Fitting a minibinder to an algal PsbP protein

A phenylalanine on a loop, just past the end of a strand, is the landmark of this site on a PsbP C-terminal domain-containing protein from core chlorophytes. The binder is a helical protein of 63 residues. All structures and outcomes here are computed, and none has been checked by experiment.

Target sequence: MQVFGTLKDDILAYEFQYPTRVGGRQLPIIPSRKPERYSSAAPLSADARQRIVSELVSFTDRVTISVTVGPASGKLATTPLQEWTAREVANAVLQDRSTARVTTGQRVALNTIEEAGQETRDGHPYWTYEHTSQGSPSLANRSKETYRHSWSVTSYRPGMDGAPYLYTLTLSCPDEEWPQLGPLYAQAQESFRLVDTTQEYVPPDKDPWRFF

Starting binder: HLMTKEEVMEEAERLVEEYIENQGSLMDLYYQIEDLLADNGFSDDPAFREEVYEYAYEELLNQ

Modelled complex:
């Protein structure tokens, strides 16, 4: 009985495994069939815009798994790549996400980096970080805050313009589910790879609308 | 003014239909439904919340 599924994206040349079971039961995940999607969130700074290129959701278990791609932003844009730290990478990615929210009132009020580290996989750097977030109530809703717990891993490739673009896998769940899902997420994030490109590869671009 | 359970379910149905028709972001749909439930006081009603999310799951699975 398989515990993990595999997602491969030949266009942006990455792959990862994701949990399909937790405990003795199936985790009912729905994948997106359109991996090249754009967030409809509020505009980021002129130099940063993350795009959601893979998304998997379990509505009933409140699990979200995503891969985003976007240019290095914030302090990373002015820091030599060799000097990037995992905490700086995590802050840049999480800050971009927190400013890109606005739908029907849902907001992330706080992000906390619990752990951050750097590893080498296949001779290339990967920055890993465990983080938690709090939602904030809307003016119409007085329910308690919602805590989510996540594991993320970021790496990079040069985009169409030659600048580094961050590829980030994030696996998220409600904080109360972390004891069961966290170990599976650790294995999933460890599986994340930017793989060898093929003739289908298209480098990431600030404006992917030009891809015919 | 808060929506009733019936009004929330109708709105969730509309959100799912818009997602299917417009091929939007699945994560945006998830958070829109979460906000819909929270904004109308149903975050603390796990049975109704599960009903709404099961509707979304079943509808999307059959795509």
């Amino acid at each position: 009985m398989q515990v993990f599924g595999t997602l491969k994206d030949d266009i942006l040349a990455y792959e990862f495994q994701y949990p399909t079971r937790v405990g003795g039961r199936q985790l009912p995940i729905i994948p997106s069939r359109k991996p090249e999607r754009y967030s409809s969130a509020a505009p980021l700074s002129a130099d940063a815009r993350q795009r959601i290129v893979s998304e998997l959701v379990s509505f009933t278990d409140r699990v979200t798994i995503s891969v985003t791609v976007g240019p290095a932003s914030g302090k990373l844009a002015t820091t030599p790549l060799q000097e990037w730290t995992a905490r700086e990478v995590a802050n840049a990615v999480l800050q971009d996400r927190s400013t890109a929210r606005v739908t029907t009132g849902q907001r992330v009020a706080l992000n906390t980096i619990e752990e951050a580290g750097q590893e080498t996989r296949d001779g290339h750097p990967y920055w890993t970080y465990e983080h938690t977030s709090q939602g904030s109530p809307s003016l119409a809703n007085r329910s308690k805050e919602t805590y989510r717990h996540s594991w993320s891993v970021t790496s990079y490739r040069p985009g169409m313009d030659g600048a580094p673009y961050l590829y980030t896998l994030t696996l998220s769940c409600p904080d109360e589910e972390w004891p069961q899902l966290g170990p599976l997420y650790a294995q999933a994030q460890e599986s994340f790879r930017l793989v060898d490109t093929t003739q289908e590869y298209v480098p990431p671009d600030k404006d992917p609308w030009r891809f015919f | 003014h808060l929506m009733t359970k019936e009004e929330v379910m109708e709105e969730a149905e509309r959100l799912v239909e818009e997602y299917i028709e417009n091929q939007g972001s699945l994560m945006d749909l998830y958070y829109q439904i979460e906000d819909l439930l929270a904004d109308n006081g149903f975050s603390d009603d796990p049975a109704f919340r599960e009903e709404v999310y099961e509707y979304a799951y079943e509808e999307l699975l059959n795509q």

At the start, the binder's second and third helices lie around target Phe59, with polar contacts to target Glu55 and Arg62. Each round mutates the parent sequence, the best binder so far.

What does Ser25→Ala/Met27→Tyr do?

Prediction: It scores below the parent sequence and cannot be placed reliably on the target. Binder Ser25, in the loop before helix 2, and the backbone of Met27 both hydrogen-bond to target Glu55. Losing the serine hydroxyl or adding a bulky ring may disturb that arrangement.

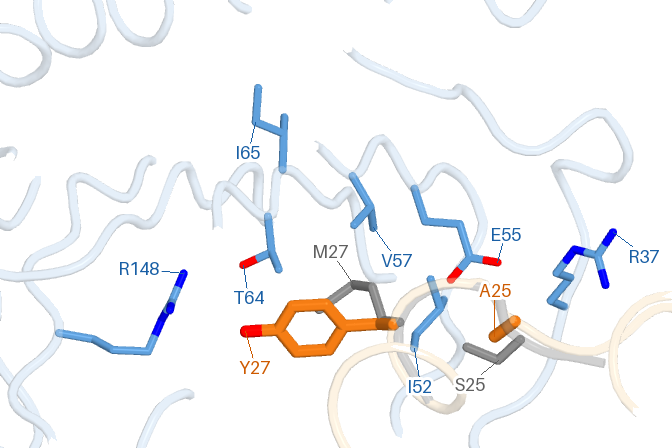
Ser25→Ala/Met27→Tyr laid onto the earlier pose near target Glu55 and Thr64, with old side chains gray, new ones orange and target residues blue. Only one of the repeated predictions is pictured each time, with dashes for its possible hydrogen bonds; a bond that most other predictions lack is treated as absent in the text.

How does Gln23→Leu/Tyr30→Trp/Asp35→Leu fare?

Prediction: It is predicted to bind worse, with no dependable binding mode. Binder Tyr30 rests against target Val57, Phe59, Arg62 and Thr64, where tryptophan may be too large. Leucine also cannot replace the hydrogen bond from binder Gln23 to target Lys34.

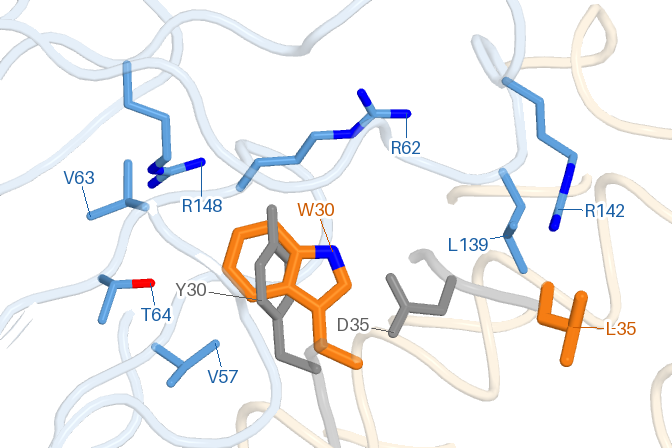
Tyr30→Trp/Asp35→Leu with target Val57, Arg62 and Thr64.

What about Tyr30→Leu/Asp44→Glu/Tyr53→Leu?

Prediction: It comes out far ahead and becomes the parent sequence. Both leucines contact target Phe59 and Arg62, giving up the tyrosines' contacts with target Thr64 and Thr60. The longer Glu44, in a binder loop, gains a salt bridge to target Lys144, and binder Tyr31 now hydrogen-bonds to target Thr64. Leucines may fit around the phenyl ring more closely, though no single mutation can be credited.

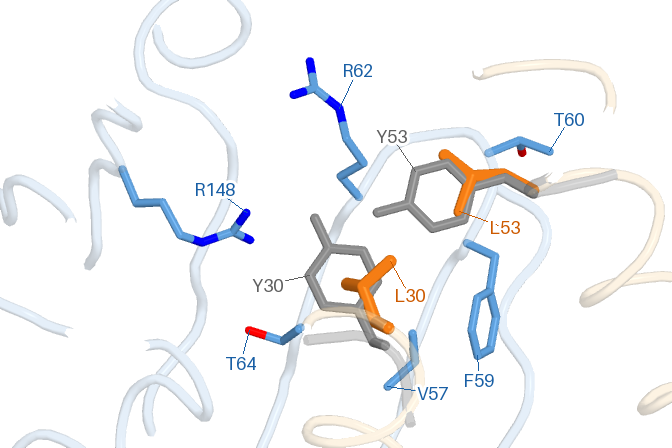
Tyr30→Leu/Tyr53→Leu beside target Val57, Phe59 and Arg62.

What follows from Leu26→Tyr?

Prediction: Predicted binding is sharply reduced, and the binder's position becomes uncertain. Leu26, at the start of helix 2, nestles among target Ile30, Ser32, Val57 and Phe59 while its backbone bonds to target Glu55. That space probably cannot hold a phenol ring.

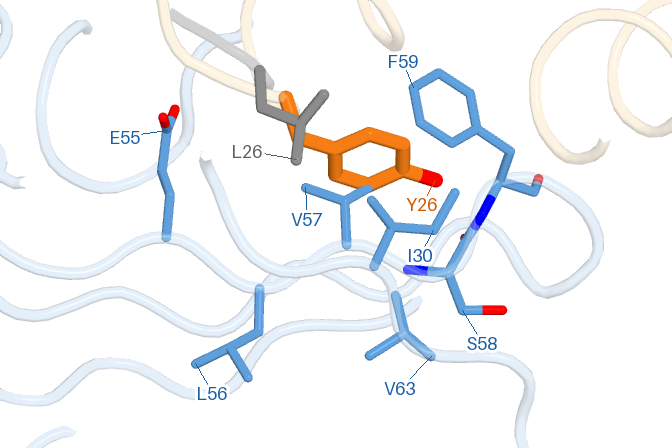
Leu26→Tyr laid onto the earlier pose among target Ile30, Val57 and Phe59.

How does Gln23→Gly/Leu26→Ile/Leu60→Val compare?

Prediction: It scores far below the parent sequence, without a convincing complex. Binder Leu26 and Leu60 both cover target Ile30 and Phe59, and side chains that branch nearer the backbone may fit there poorly. Glycine also removes the side chain touching target Lys34.

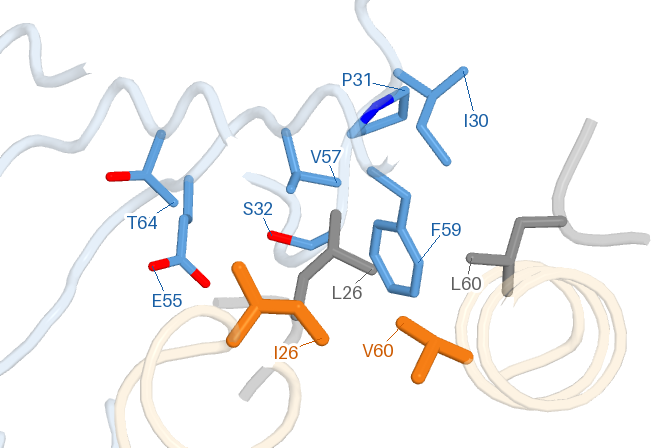
Leu26→Ile/Leu60→Val with target Ile30, Val57 and Phe59.

And Gln23→Arg/Leu30→His?

Prediction: The pair is expected to reduce affinity greatly, and no trustworthy placement emerges. Arginine brings positive charge toward target Lys34, while histidine puts a polar ring against target Val57 and Phe59. Either could be responsible.

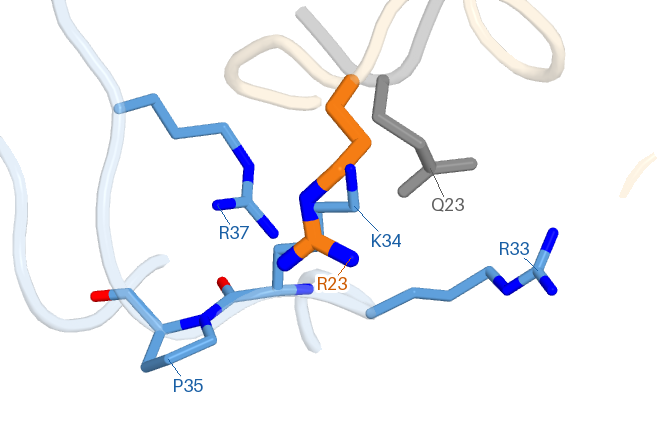
Gln23→Arg laid onto the earlier pose near target Arg33, Lys34 and Arg37.

What does Leu30→Glu do alone?

Prediction: It falls far behind, with its docking unresolved. Although target Arg62 is nearby, binder Leu30 also covers target Val57 and Phe59. Burying a carboxylate against them likely costs more than a salt bridge could repay.

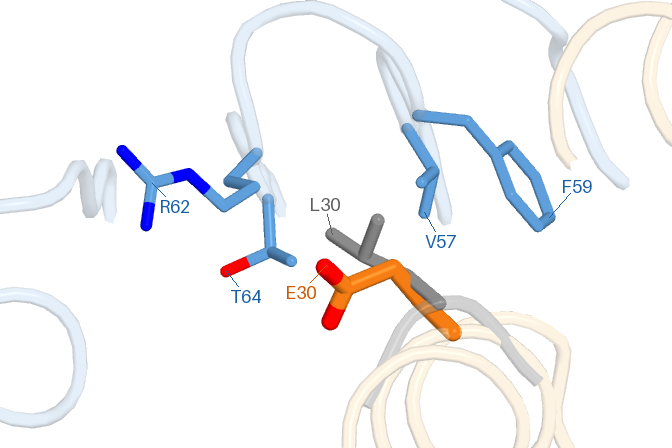
Leu30→Glu next to target Val57, Phe59 and Arg62.

What is the effect of Leu61→Asp?

Prediction: Predicted binding is improved, and the mutation is carried forward. Both residues, near the end of helix 3, only graze target Ile30, so the contacts do not explain the gain.

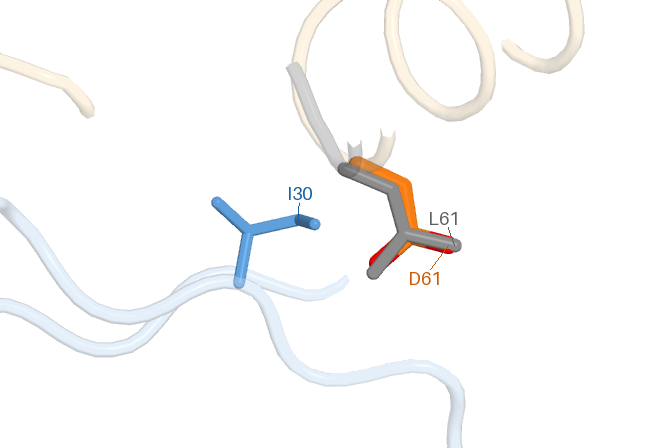
Leu61→Asp near target Ile30.

Where does Leu26→Gln/Asp28→Gln land?

Prediction: It scores about level, so the parent sequence stays. Binder Gln26 keeps contact with target Ile30, Val57 and Phe59 and the backbone bond to target Glu55, while position 28 remains peripheral. Since flexible glutamine is tolerated and tyrosine is not, shape may matter more than hydrophobicity at binder position 26.

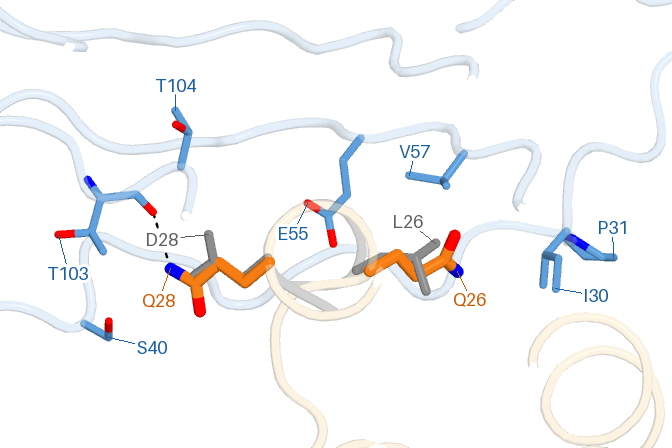
Leu26→Gln/Asp28→Gln with target Ile30, Glu55, Val57 and Thr104.

What happens with Gln23→Gly/Met27→Val/Leu53→Tyr?

Prediction: It is predicted to bind much worse. Binder Val27 still touches target Glu55 and Thr64, but loses methionine's reach to target Ile52, Ser66 and Val102 and the backbone bond to Glu55. Binder Tyr53 trades target Arg62 for Thr60, and binder Glu34 loses its salt bridge to Arg62. The damage may come from either region.

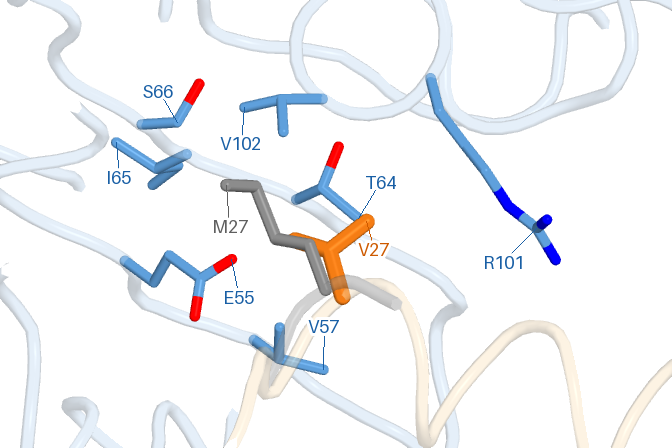
Met27→Val among target Glu55, Thr64, Ser66 and Val102.

What happens with Met27→Ile/Tyr57→Gln?

Prediction: It scores above the parent sequence and replaces it. Binder Ile27 retains the backbone bond to target Glu55 and contact with target Thr64 and Val102. On helix 3, Tyr57 simply leans on target Pro28 and Ile30, whereas Gln57 adds hydrogen bonds to the target backbone at Pro28, Phe59 and Thr60. Binder Tyr31 also gains a bond to target Arg148. An amide plausibly suits this loop backbone, but the two mutations are not tested apart.

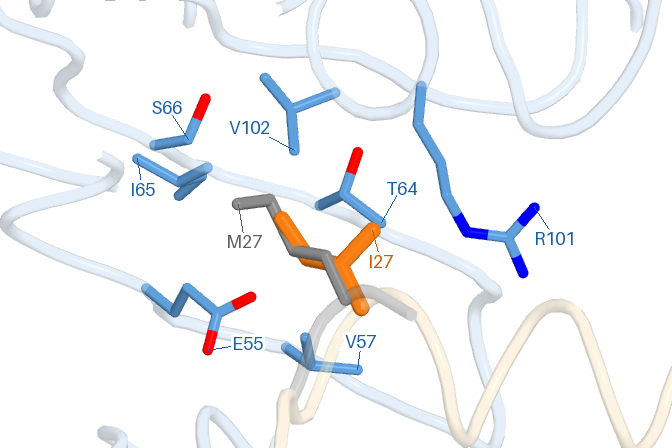
Met27→Ile among target Glu55, Thr64 and Val102.

How does Leu29→Phe turn out?

Prediction: Predicted binding is essentially unchanged, and the mutation is not kept. Either side chain on helix 2 meets target Phe59, so a second ring seems to add little.

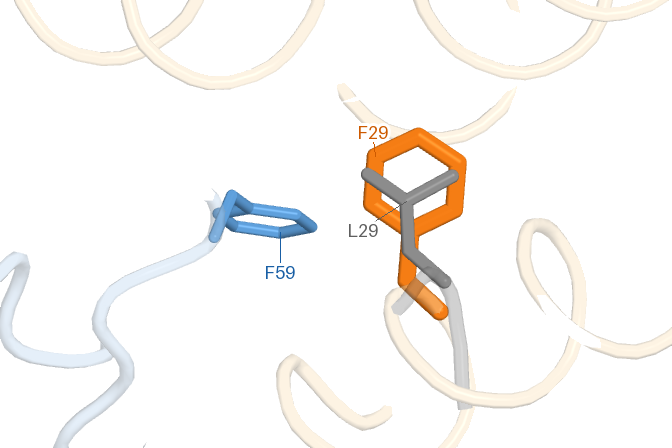
Leu29→Phe beside target Phe59.

What comes of Tyr19→Gln/Glu34→Asp?

Prediction: It roughly ties with the parent sequence, which stands. The shorter Asp34 preserves the salt bridge to target Arg62. On helix 1, position 19 gives up only a faint touch of target Ser32, and binder Leu60 slips off target Ile30 at no evident cost.

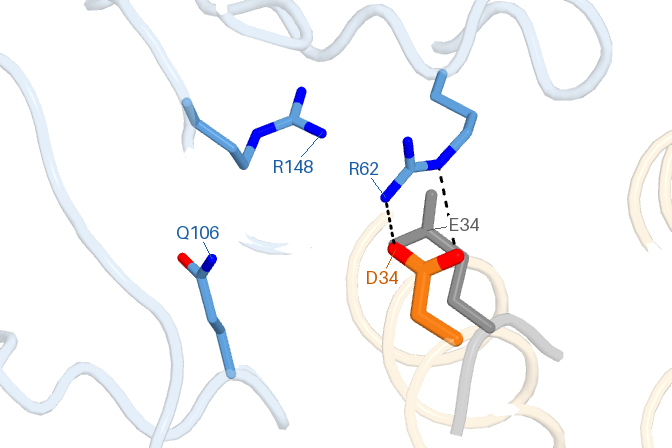
Glu34→Asp with target Arg62, Gln106 and Arg148.

How about Leu26→Phe/Tyr31→Arg?

Prediction: It comes out far behind, and the binder shifts. Phe26 loses leucine's contacts with target Ile30 and Ser32, and binder residues 25 to 27 lose their hydrogen bonds to target Glu55. Arg31 bonds to the backbone of target Ser136, abandoning tyrosine's place against target Arg101, Gly105, Gln106 and Arg148. Crowding at position 26 would echo Leu26→Tyr, though the arginine may contribute.

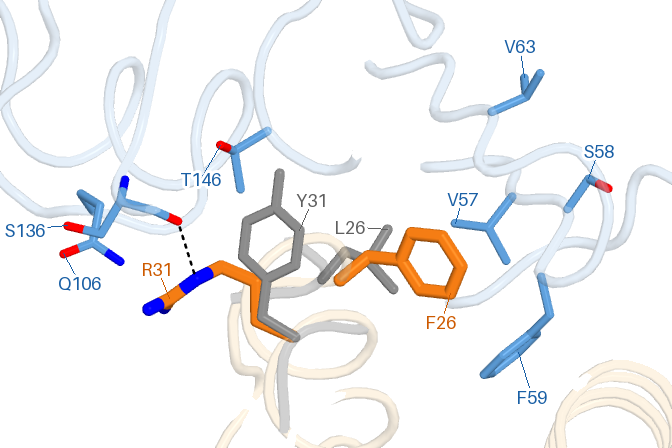
Leu26→Phe/Tyr31→Arg, with the old binder laid onto the new pose, near target Val57, Phe59 and Ser136.

What does Ser25→Met/Ala56→Leu/Leu60→Tyr bring?

Prediction: Expected affinity hardly moves, and the parent sequence is retained. Met25 exchanges serine's hydrogen bond to target Glu55 for contact with target Ile52. The larger residues at binder positions 56 and 60 keep the same partners, while binder Leu30 loses contact with target Val57 and binder Gln57 no longer rests on target Phe59. Gains and losses may cancel.

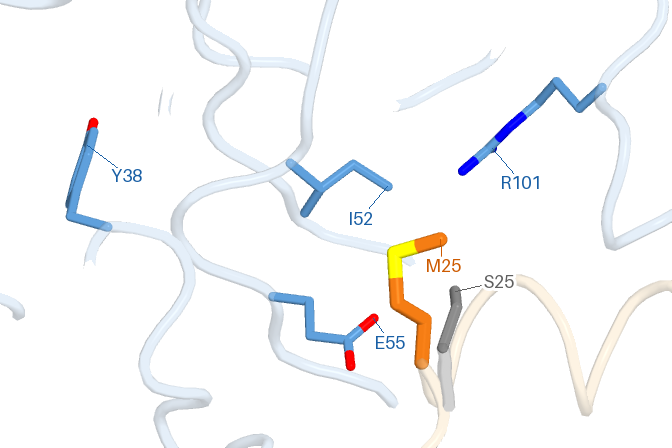
Ser25→Met near target Ile52 and Glu55.

How does Ile27→Thr/Ile33→Glu/Leu53→Ile fare?

Prediction: Predicted binding is greatly reduced. Binder Thr27 adds a hydrogen bond to target Glu55 but stops packing against it and target Val102. Binder Glu33 sets a charge at the fringe of target Phe59, and Ile53 moves from target Arg62 to Thr60. The extra bond apparently cannot offset these changes, whose separate costs are unknown.

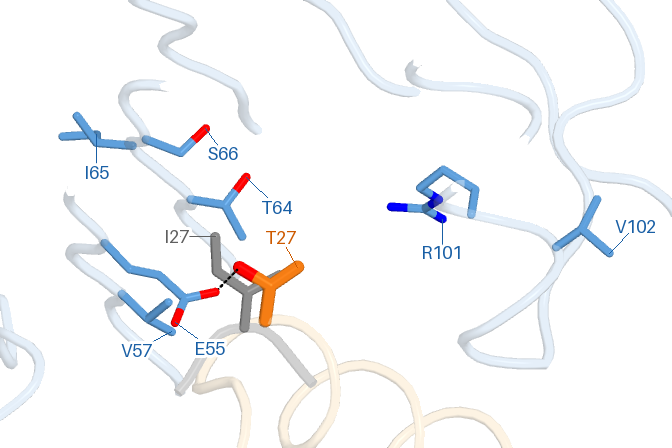
Ile27→Thr among target Glu55, Thr64 and Val102.

The best design carries Met27→Ile/Tyr30→Leu/Asp44→Glu/Tyr53→Leu/Tyr57→Gln/Leu61→Asp. It is predicted to bind far better than the start, with a confidently modelled interface.

Final binder: HLMTKEEVMEEAERLVEEYIENQGSLIDLLYQIEDLLADNGFSEDPAFREEVLEYAQEELDNQ

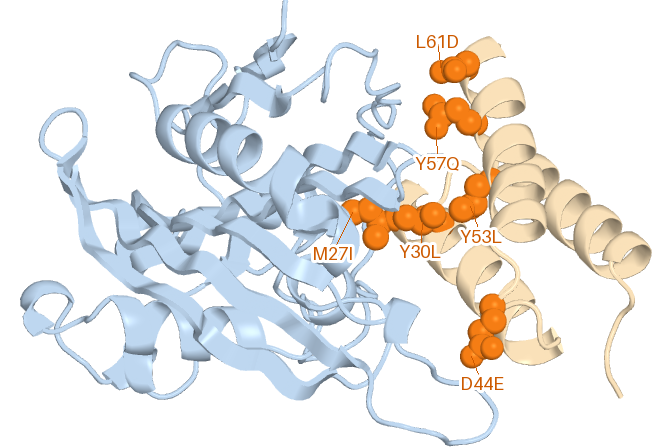
The whole final complex, with the target pale blue, the binder pale orange and side chains changed from the start as orange spheres.

What does this target want from a binder?

The predictions favor a compact nonpolar surface over target Ile30, Val57 and Phe59, built on binder leucines 26, 30 and 53. Binder positions 29, 56 and 60 accept larger side chains without clear gain. Around this core, the favored design offers backbone hydrogen bonds from positions 26 and 27 to target Glu55, an isoleucine at 27 reaching target Val102, a tyrosine at 31 by target Arg148, an acid at 34 for target Arg62, and a glutamine at 57 for the target's loop backbone.

The predictions argue most directly against tyrosine at binder position 26 and glutamate at 30. Phenylalanine or isoleucine at 26, rings at 30, tyrosine, valine or threonine at 27, and replacements for Leu53 also look unfavorable, though that evidence comes only from combined mutations.